Side chains at the interface of a minibinder and D-mannonate oxidoreductase

Our starting design was a minibinder of 69 residues that sat with one strand paired to a strand of its target and a helix resting alongside. The target was a sequence from the NAD-binding D-mannonate oxidoreductase of Enterobacteriaceae. All the structures and binding changes here were computed, not measured.

The target sequence: MTTIVDSNLPVARPSWDHSRLESRIVHLGCGAFHRAHQALYTHHLLESTDSDWGICEVNLMPGNDRVLIENLKKQQLLYTVAEKGAESTELKIIGSMKEALHPEIDGCEGILNAMARPQTAIVSLTVTEKGYCADAASGQLDLNNPLIKHDLENPTAPKSAIGYIVEALRLRREKRAESVYGDVLR

The starting binder: MIREPLGDRTVELPDPPPGRDHLAVVSDSPAAIRILERAVADIPDVPVVRDGDNVALVDADDPDAFLRR

Structure prediction before any mutation:
């Protein structure tokens, strides 16, 4: 959330409401960088096209990451940016978010369902090396990372970003096989 | 069409039709994409298509349709 001095400045509002949006993107790691770049870019596409692309925001870690999701839900998934020009500052309310999820609020299943839905076209990540659980020395998955160990023992109830993606892919594959191959088999 | 910022460039991705089994996984970290490739290697028929410093992961019959040559 951007900190703004007392807002006598004009505020640009979205011309749409959330009913126009479909959660086409599930984003892992909704921080300031994502809100300043990808979510802002998606908002601009909604302004200039007839796109219905919205974002399902996901944070996985406790603490401030959870609080951010709670705040987005309270704000009806709207947030404000201040765009600094050479001569002025413009306030914009950003309306590209359709959902905001956290496992402690919405359950692991809520996040997996969002990622496995057919309308989800993109899963995007802005996470650090620690967040995708890489071993710094090898550049490979750190199998000693506690989140990875948990996910290997509990693949259908993941905690890591990679674990969520892997299980979501399995769910999408499973649903496709049930609807296509199950009907084809006698 | 969505353009995603990935490091110092953007990737243009077409709007998918509803109900298709295309899924793109996008990150500004090439290491995250390589780790994902390794993690999905044991899942049958999960094709991985890459475009430069980003990876599009498509779990549908026609992975090339997403990137269109």
């Amino acid at each position: 959330m951007t900190t703004i001095v007392d807002s006598n400045l004009p505020v640009a509002r979205p011309s749409w409401d959330h009913s126009r949006l479909e959660s086409r993107i599930v984003h892992l790691g909704c921080g300031a960088f994502h809100r300043a770049h990808q979510a802002l870019y998606t908002h601009h596409l909604l302004e200039s096209t007839d796109s219905d692309w919205g974002i399902c925001e996901v944070n996985l870690m406790p603490g401030n990451d959870r609080v951010l999701i709670e705040n987005l839900k309270k704000q009806q998934l709207l947030y404000t940016v201040a765009e600094k020009g050479a001569e002025s500052t413009e306030l914009k309310i950003i309306g590209s978010m359709k959902e905001a999820l956290h496992p402690e609020i919405d359950g692991c299943e809520g996040i997996l369902n969002a990622m496995a839905r057919p309308q989800t076209a993109i899963v995007s990540l802005t996470v650090t090396e620690k967040g995708y659980c890489a071993d710094a020395a090898s550049g490979q998955l750190d199998l000693n990372n506690p989140l990875i160990k948990h996910d290997l023992e509990n693949p259908t109830a993941p905690k890591s970003a990679i674990g969520y993606i892997v299980e979501a892919l399995r769910l999408r594959r499973e649903k496709r096989a049930e609807s296509v191959y199950g009907d084809v088999l006698r | 069409m969505i353009r995603e910022p990935l490091g110092d460039r953007t990737v243009e991705l077409p709007d998918p039709p509803p109900g298709r089994d295309h899924l793109a996984v996008v990150s500004d970290s090439p290491a995250a994409i390589r780790i994902l490739e390794r993690a999905v290697a044991d899942i049958p028929d999960v094709p991985v298509v890459r475009d430069g410093d980003n990876v599009a992961l498509v779990d549908a019959d026609d992975p090339d349709a997403f990137l269109r040559r």

At the centre lay the binder's third strand, where A24 and V26 made backbone hydrogen bonds to target A121, V123 and L125, and L23 nestled between that target strand and a neighbouring helix. The binder's first helix covered target Y132, while its first strand reached target Q38 and W53. Each variant was made from the best design so far, which I'll call the baseline, and compared with it.

We begin with D21S and R38Q. Relative to the starting design, this pair made the protein a better predicted binder. The loop aspartate had rested against target R176, whereas serine only grazed P118, R172 and R176. In the binder's helix, an arginine that scarcely reached target Q140 became a glutamine hydrogen bonded to the backbone of target L141. Elsewhere, a backbone hydrogen bond to target R173 passed from binder P44 to D45, and binder S29 lost some contact with target Y132. Glutamine's amide is a good partner for exposed backbone, which may explain the gain, though neither mutation was tested alone. Both were carried forward.

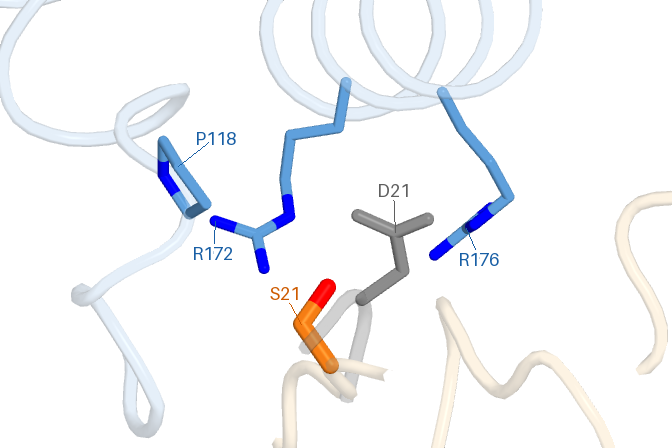
D21S beside target P118, R172 and R176, with the old side chain in gray, the new one in orange and target residues in blue. The close-ups each come from a single predicted structure, whose polar contacts are dashed; some don't hold up in repeat predictions, and the text doesn't count them.

Next came A31W with V46F. In terms of predicted binding, this was a step backward from the baseline. The helix alanine had sat against target Y132, and the loop valine against target R173. The variant could not be placed reliably on the target, so its contacts are unknown. Both side chains grew considerably, and either might have crowded its neighbour.

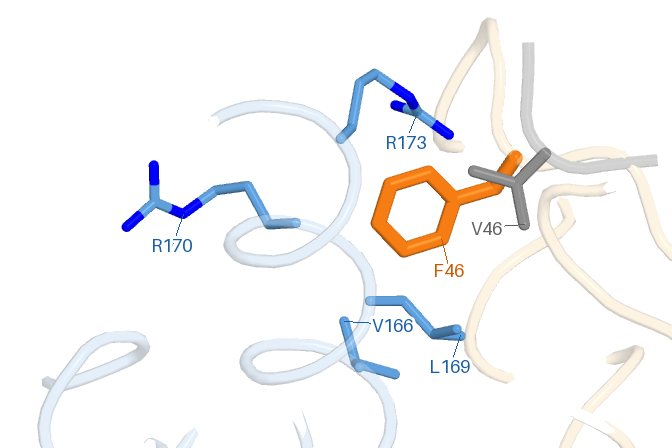
V46F with target V166, L169, R170 and R173.

The effect of S27Y on computed binding was strongly negative. The serine had lain in the pairing strand, against target L125. No dependable arrangement emerged with tyrosine, and I would infer that its ring needed more room than the paired strands allowed.

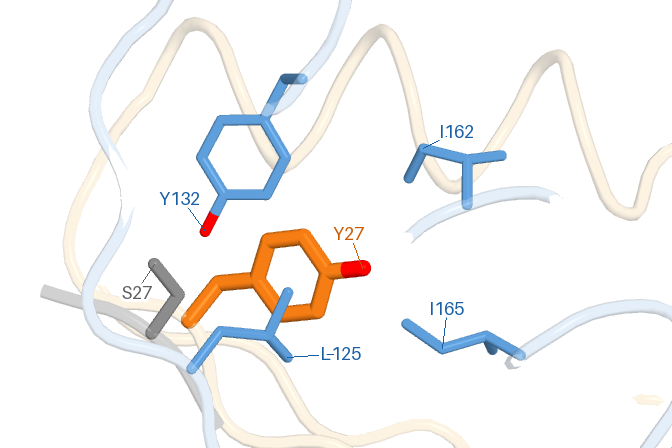
S27Y with target L125, Y132, I162 and I165.

Relative to the baseline, D8Y with I35L gave a poorer predicted binder. Binder D8, in a loop, had no steady contact with the target, while I35 reached from the helix into a patch formed by target Y132, A134, Q140, L141 and I162. It is tempting to blame leucine's different branching, but with both positions changed and the bound structure uncertain, the cause stayed open.

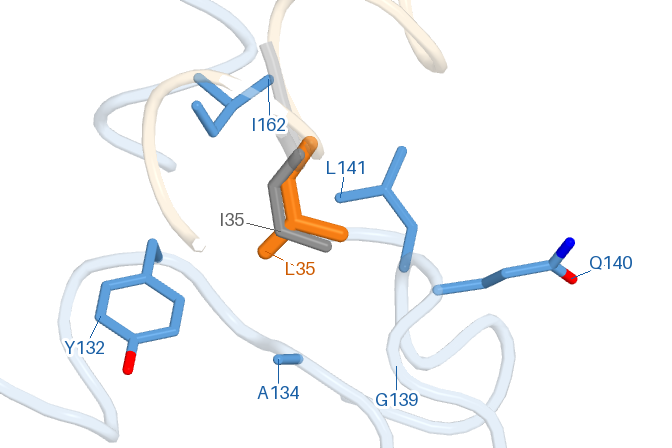
I35L among target Y132, A134, Q140, L141 and I162.

The following variant combined L23I and A24G, and in terms of modelled binding it fell behind the baseline. The leucine had touched target T120 through V123 as well as R172, and the alanine had supplied backbone hydrogen bonds to target A121 and V123. Where the new residues sat was unresolved. Isoleucine moves bulk closer to the backbone, and glycine makes a strand more flexible, so either could have disturbed the pairing.

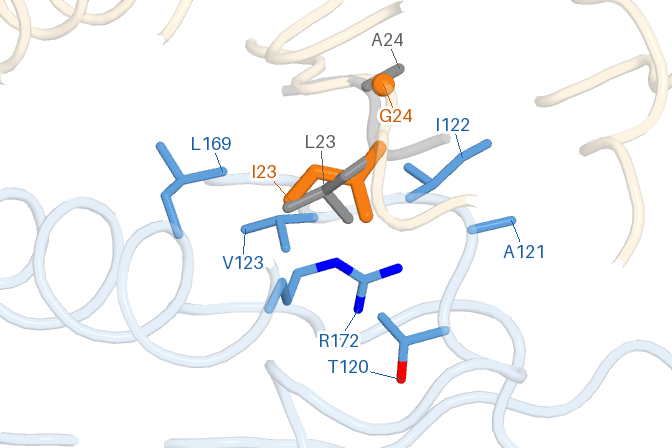
L23I and A24G with target T120 through V123, L169 and R172.

The effect of I35A on predicted binding was roughly neutral. Where isoleucine had spanned the patch between target Y132 and I162, alanine touched only L141. Losing that much hydrophobic contact would ordinarily cost something, and the contacts do not explain why it didn't. A residue can look central and still be replaceable. The baseline kept its isoleucine.

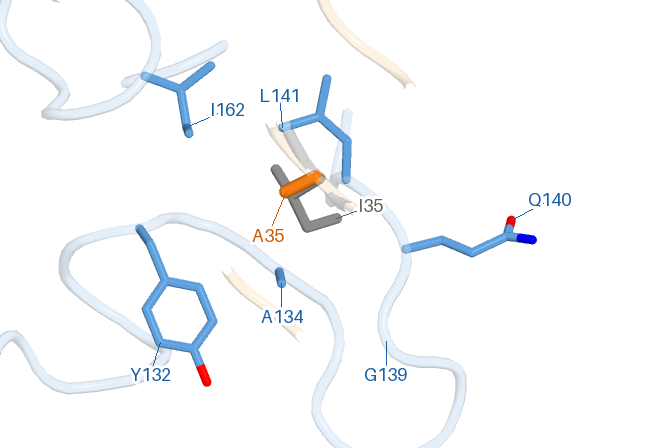
I35A among target Y132, A134, Q140, L141 and I162.

Compared with the baseline, L23F made the design a poorer binder in the model. Leucine had fitted between the target strand and R172, while phenylalanine yielded no trustworthy complex. This mutation came alone, so being hydrophobic was evidently not enough at position 23. A broad, rigid ring may have been the wrong shape for the space.

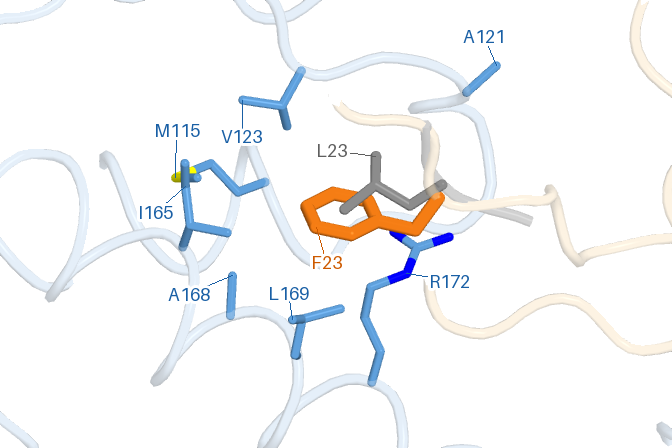
L23F with target M115, A121, V123, L169 and R172.

Then came L23W with I35F, a large step backward in predicted binding. Aromatic rings replaced both the leucine beside the target strand and the isoleucine in the patch around target L141, and the binder's placement became uncertain. Crowding at position 23 would agree with the L23F result, although the ring at position 35 may have contributed too.

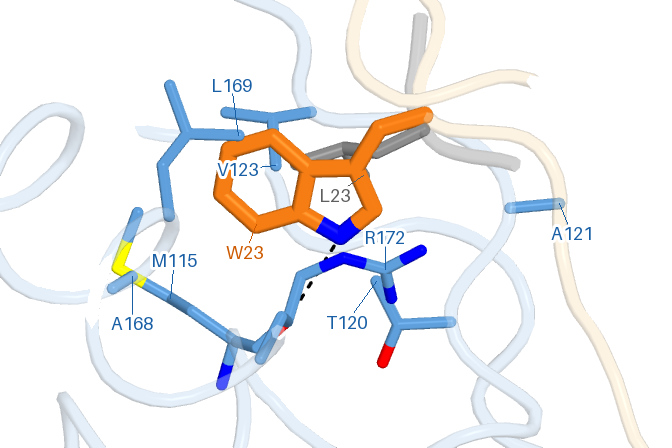
L23W with target M115, A121, V123, A168 and R172.

The combined effect of L23V and D59H on computed binding was negative. In the baseline, D59 on the binder's fourth strand lay against target R172 and formed salt bridges with R172 and R176. There was no reliable structure for the variant, but histidine lacks the negative charge those bridges need, and valine has less reach than leucine. Either could account for the loss.

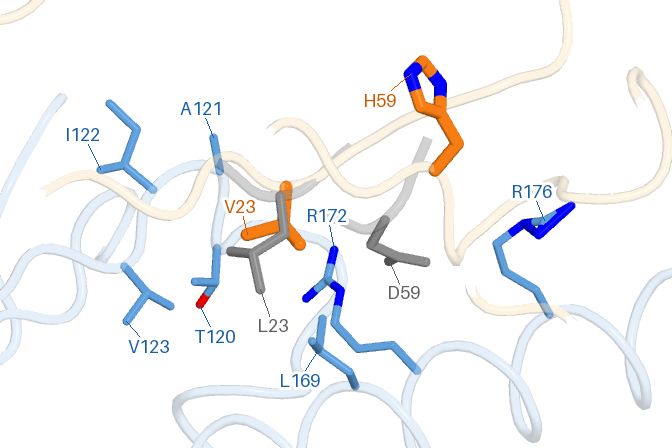
L23V and D59H with target A121, V123, L169, R172 and R176.

Relative to the baseline, S29W produced a weaker predicted binder. This serine, in the loop after the pairing strand, had been hydrogen bonded to target Y132. The tryptophan's contacts could not be established, but such a large ring would probably struggle to reproduce a bond made by a short hydroxyl side chain.

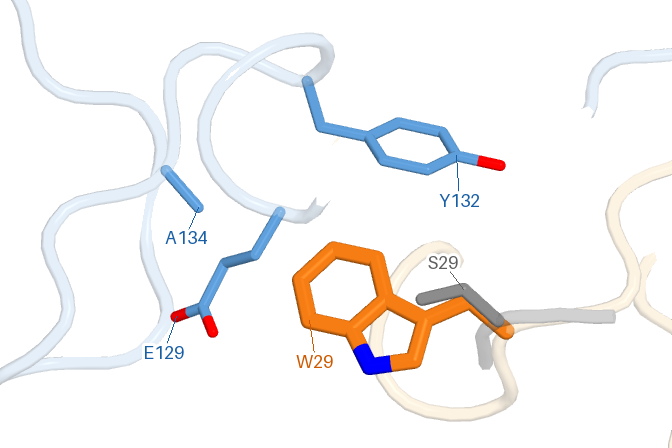
S29W near target E129, Y132 and A134.

In terms of expected binding, S27F was a setback from the baseline. As with tyrosine, replacing the serine beside target L125 left the complex poorly defined. Both rings did harm, which points to bulk as a shared problem, though the contacts do not say why tyrosine fared worse.

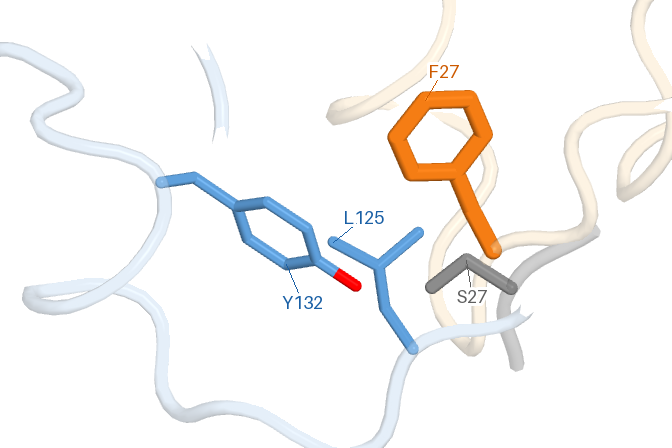
S27F beside target L125 and Y132.

The effect of A24V on predicted binding was positive. Valine made the same backbone hydrogen bonds to target A121 and V123 that alanine had, so no new contact explains the gain. Valine does favor a strand conformation, and it may have held this segment ready for pairing. That would also fit the loss in the variant carrying glycine here. V24 joined the baseline.

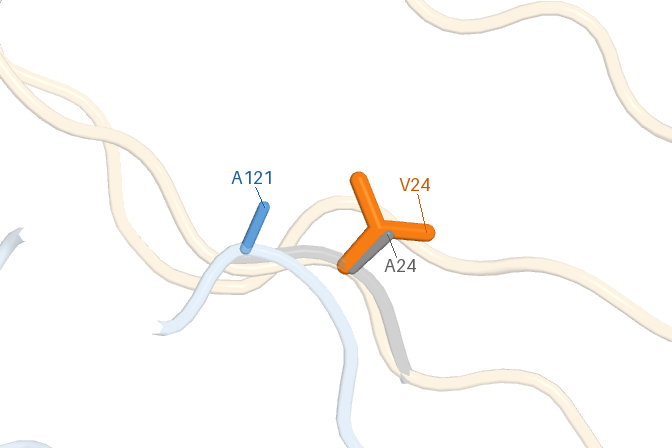
A24V beside target A121.

Relative to this new baseline, S21W with A39V made a much poorer predicted binder. The loop serine had by now settled against target P118, and the helix alanine lay just within reach of target L141 and I162. The variant found no convincing position on the target. Added bulk is a plausible cause, particularly the tryptophan's, but the mutations cannot be separated.

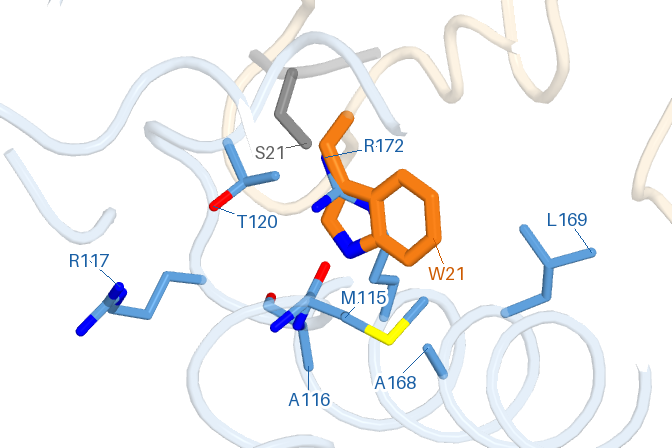
S21W, laid onto the earlier design's pose, with target M115, A116, R117, T120 and R172.

Now consider E4I with S21N. In terms of predicted binding, this was a large improvement over the baseline. The glutamate in the binder's first strand had been lying against target W53 and I122, and isoleucine instead met target Q38 and I122. At position 21, contact moved from target P118 to R176. Binder R3 also gained contact with target Y41, and binder P16 with target W53 and A121. Meanwhile, binder D61 lost its contact and salt bridge with target R176, and D59 lay less closely against target R172. A nonpolar side chain probably suited the surroundings of I122 better than a charge did, but the credit belongs to the pair. Both mutations were kept.

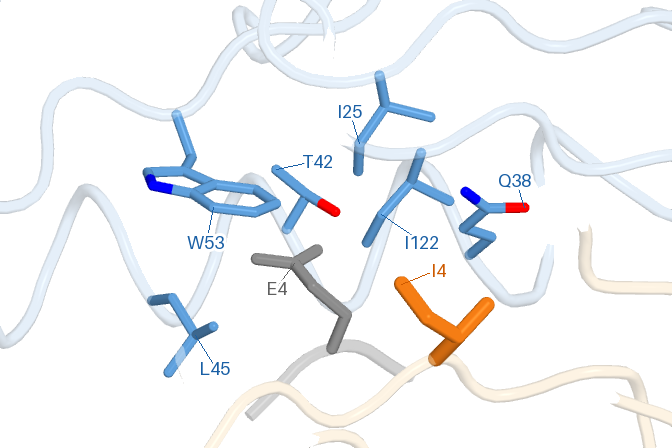
E4I among target I25, Q38, T42, L45, W53 and I122.

The effect of H22D with S29R on modelled binding was strongly negative. The histidine, in the pairing strand, had rested on target A121 and made a backbone hydrogen bond to R172, whereas aspartate only skimmed T120, A121 and R172. Arginine at position 29 still touched target Y132 but lacked serine's hydrogen bond. Binder N21 traded target R176 for P118 and a backbone hydrogen bond to R172, and D61 recovered its salt bridge with R176. Those gains apparently could not offset the losses near both ends of the pairing strand, and the baseline stood.

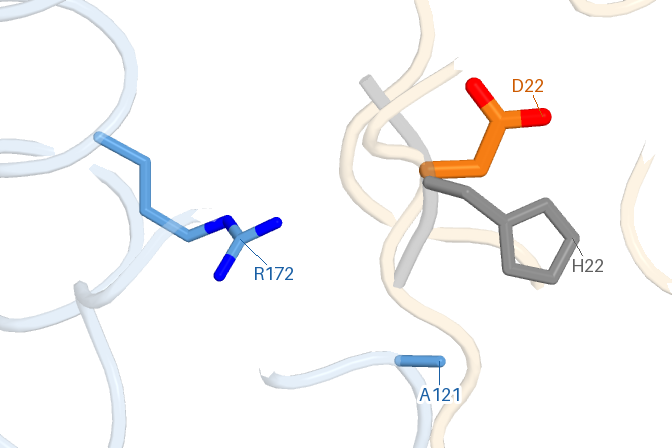
H22D beside target A121 and R172.

The best design overall therefore carried E4I, D21N, A24V and R38Q relative to the start. It was predicted to bind far better than the starting design, and its interface was modelled with confidence.

Its sequence: MIRIPLGDRTVELPDPPPGRNHLVVVSDSPAAIRILEQAVADIPDVPVVRDGDNVALVDADDPDAFLRR

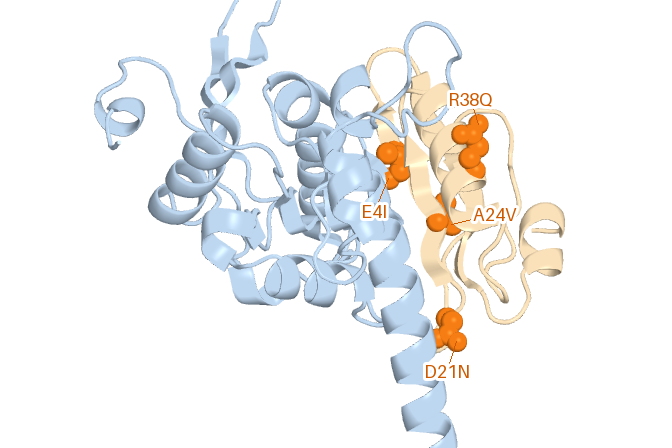
The whole final complex, with the target in pale blue, the binder in pale orange and side chains that differ from the start as orange spheres.

So what did this target want from a binder? The predictions favored a strand paired along target A121 to L125, with leucine at binder position 23, a strand-forming valine at 24, backbone bonding from V26 and a small serine at 27. Near its ends they favored keeping H22, and a serine at 29 that could hydrogen bond to target Y132. With less certainty, because the mutations came in pairs, they favored a nonpolar residue at 4 against target I122, a modest uncharged polar residue at 21, a glutamine at 38 for the backbone of target L141, and an acid at 59 facing target R172 and R176. Position 35 accepted either isoleucine or alanine. The clearest things to avoid were aromatic rings at 23, 27 and 29, while paired mutations also argued against glycine at 24, extra bulk at 21 and 39 or at 31 and 46, and new charges at 22 and 29.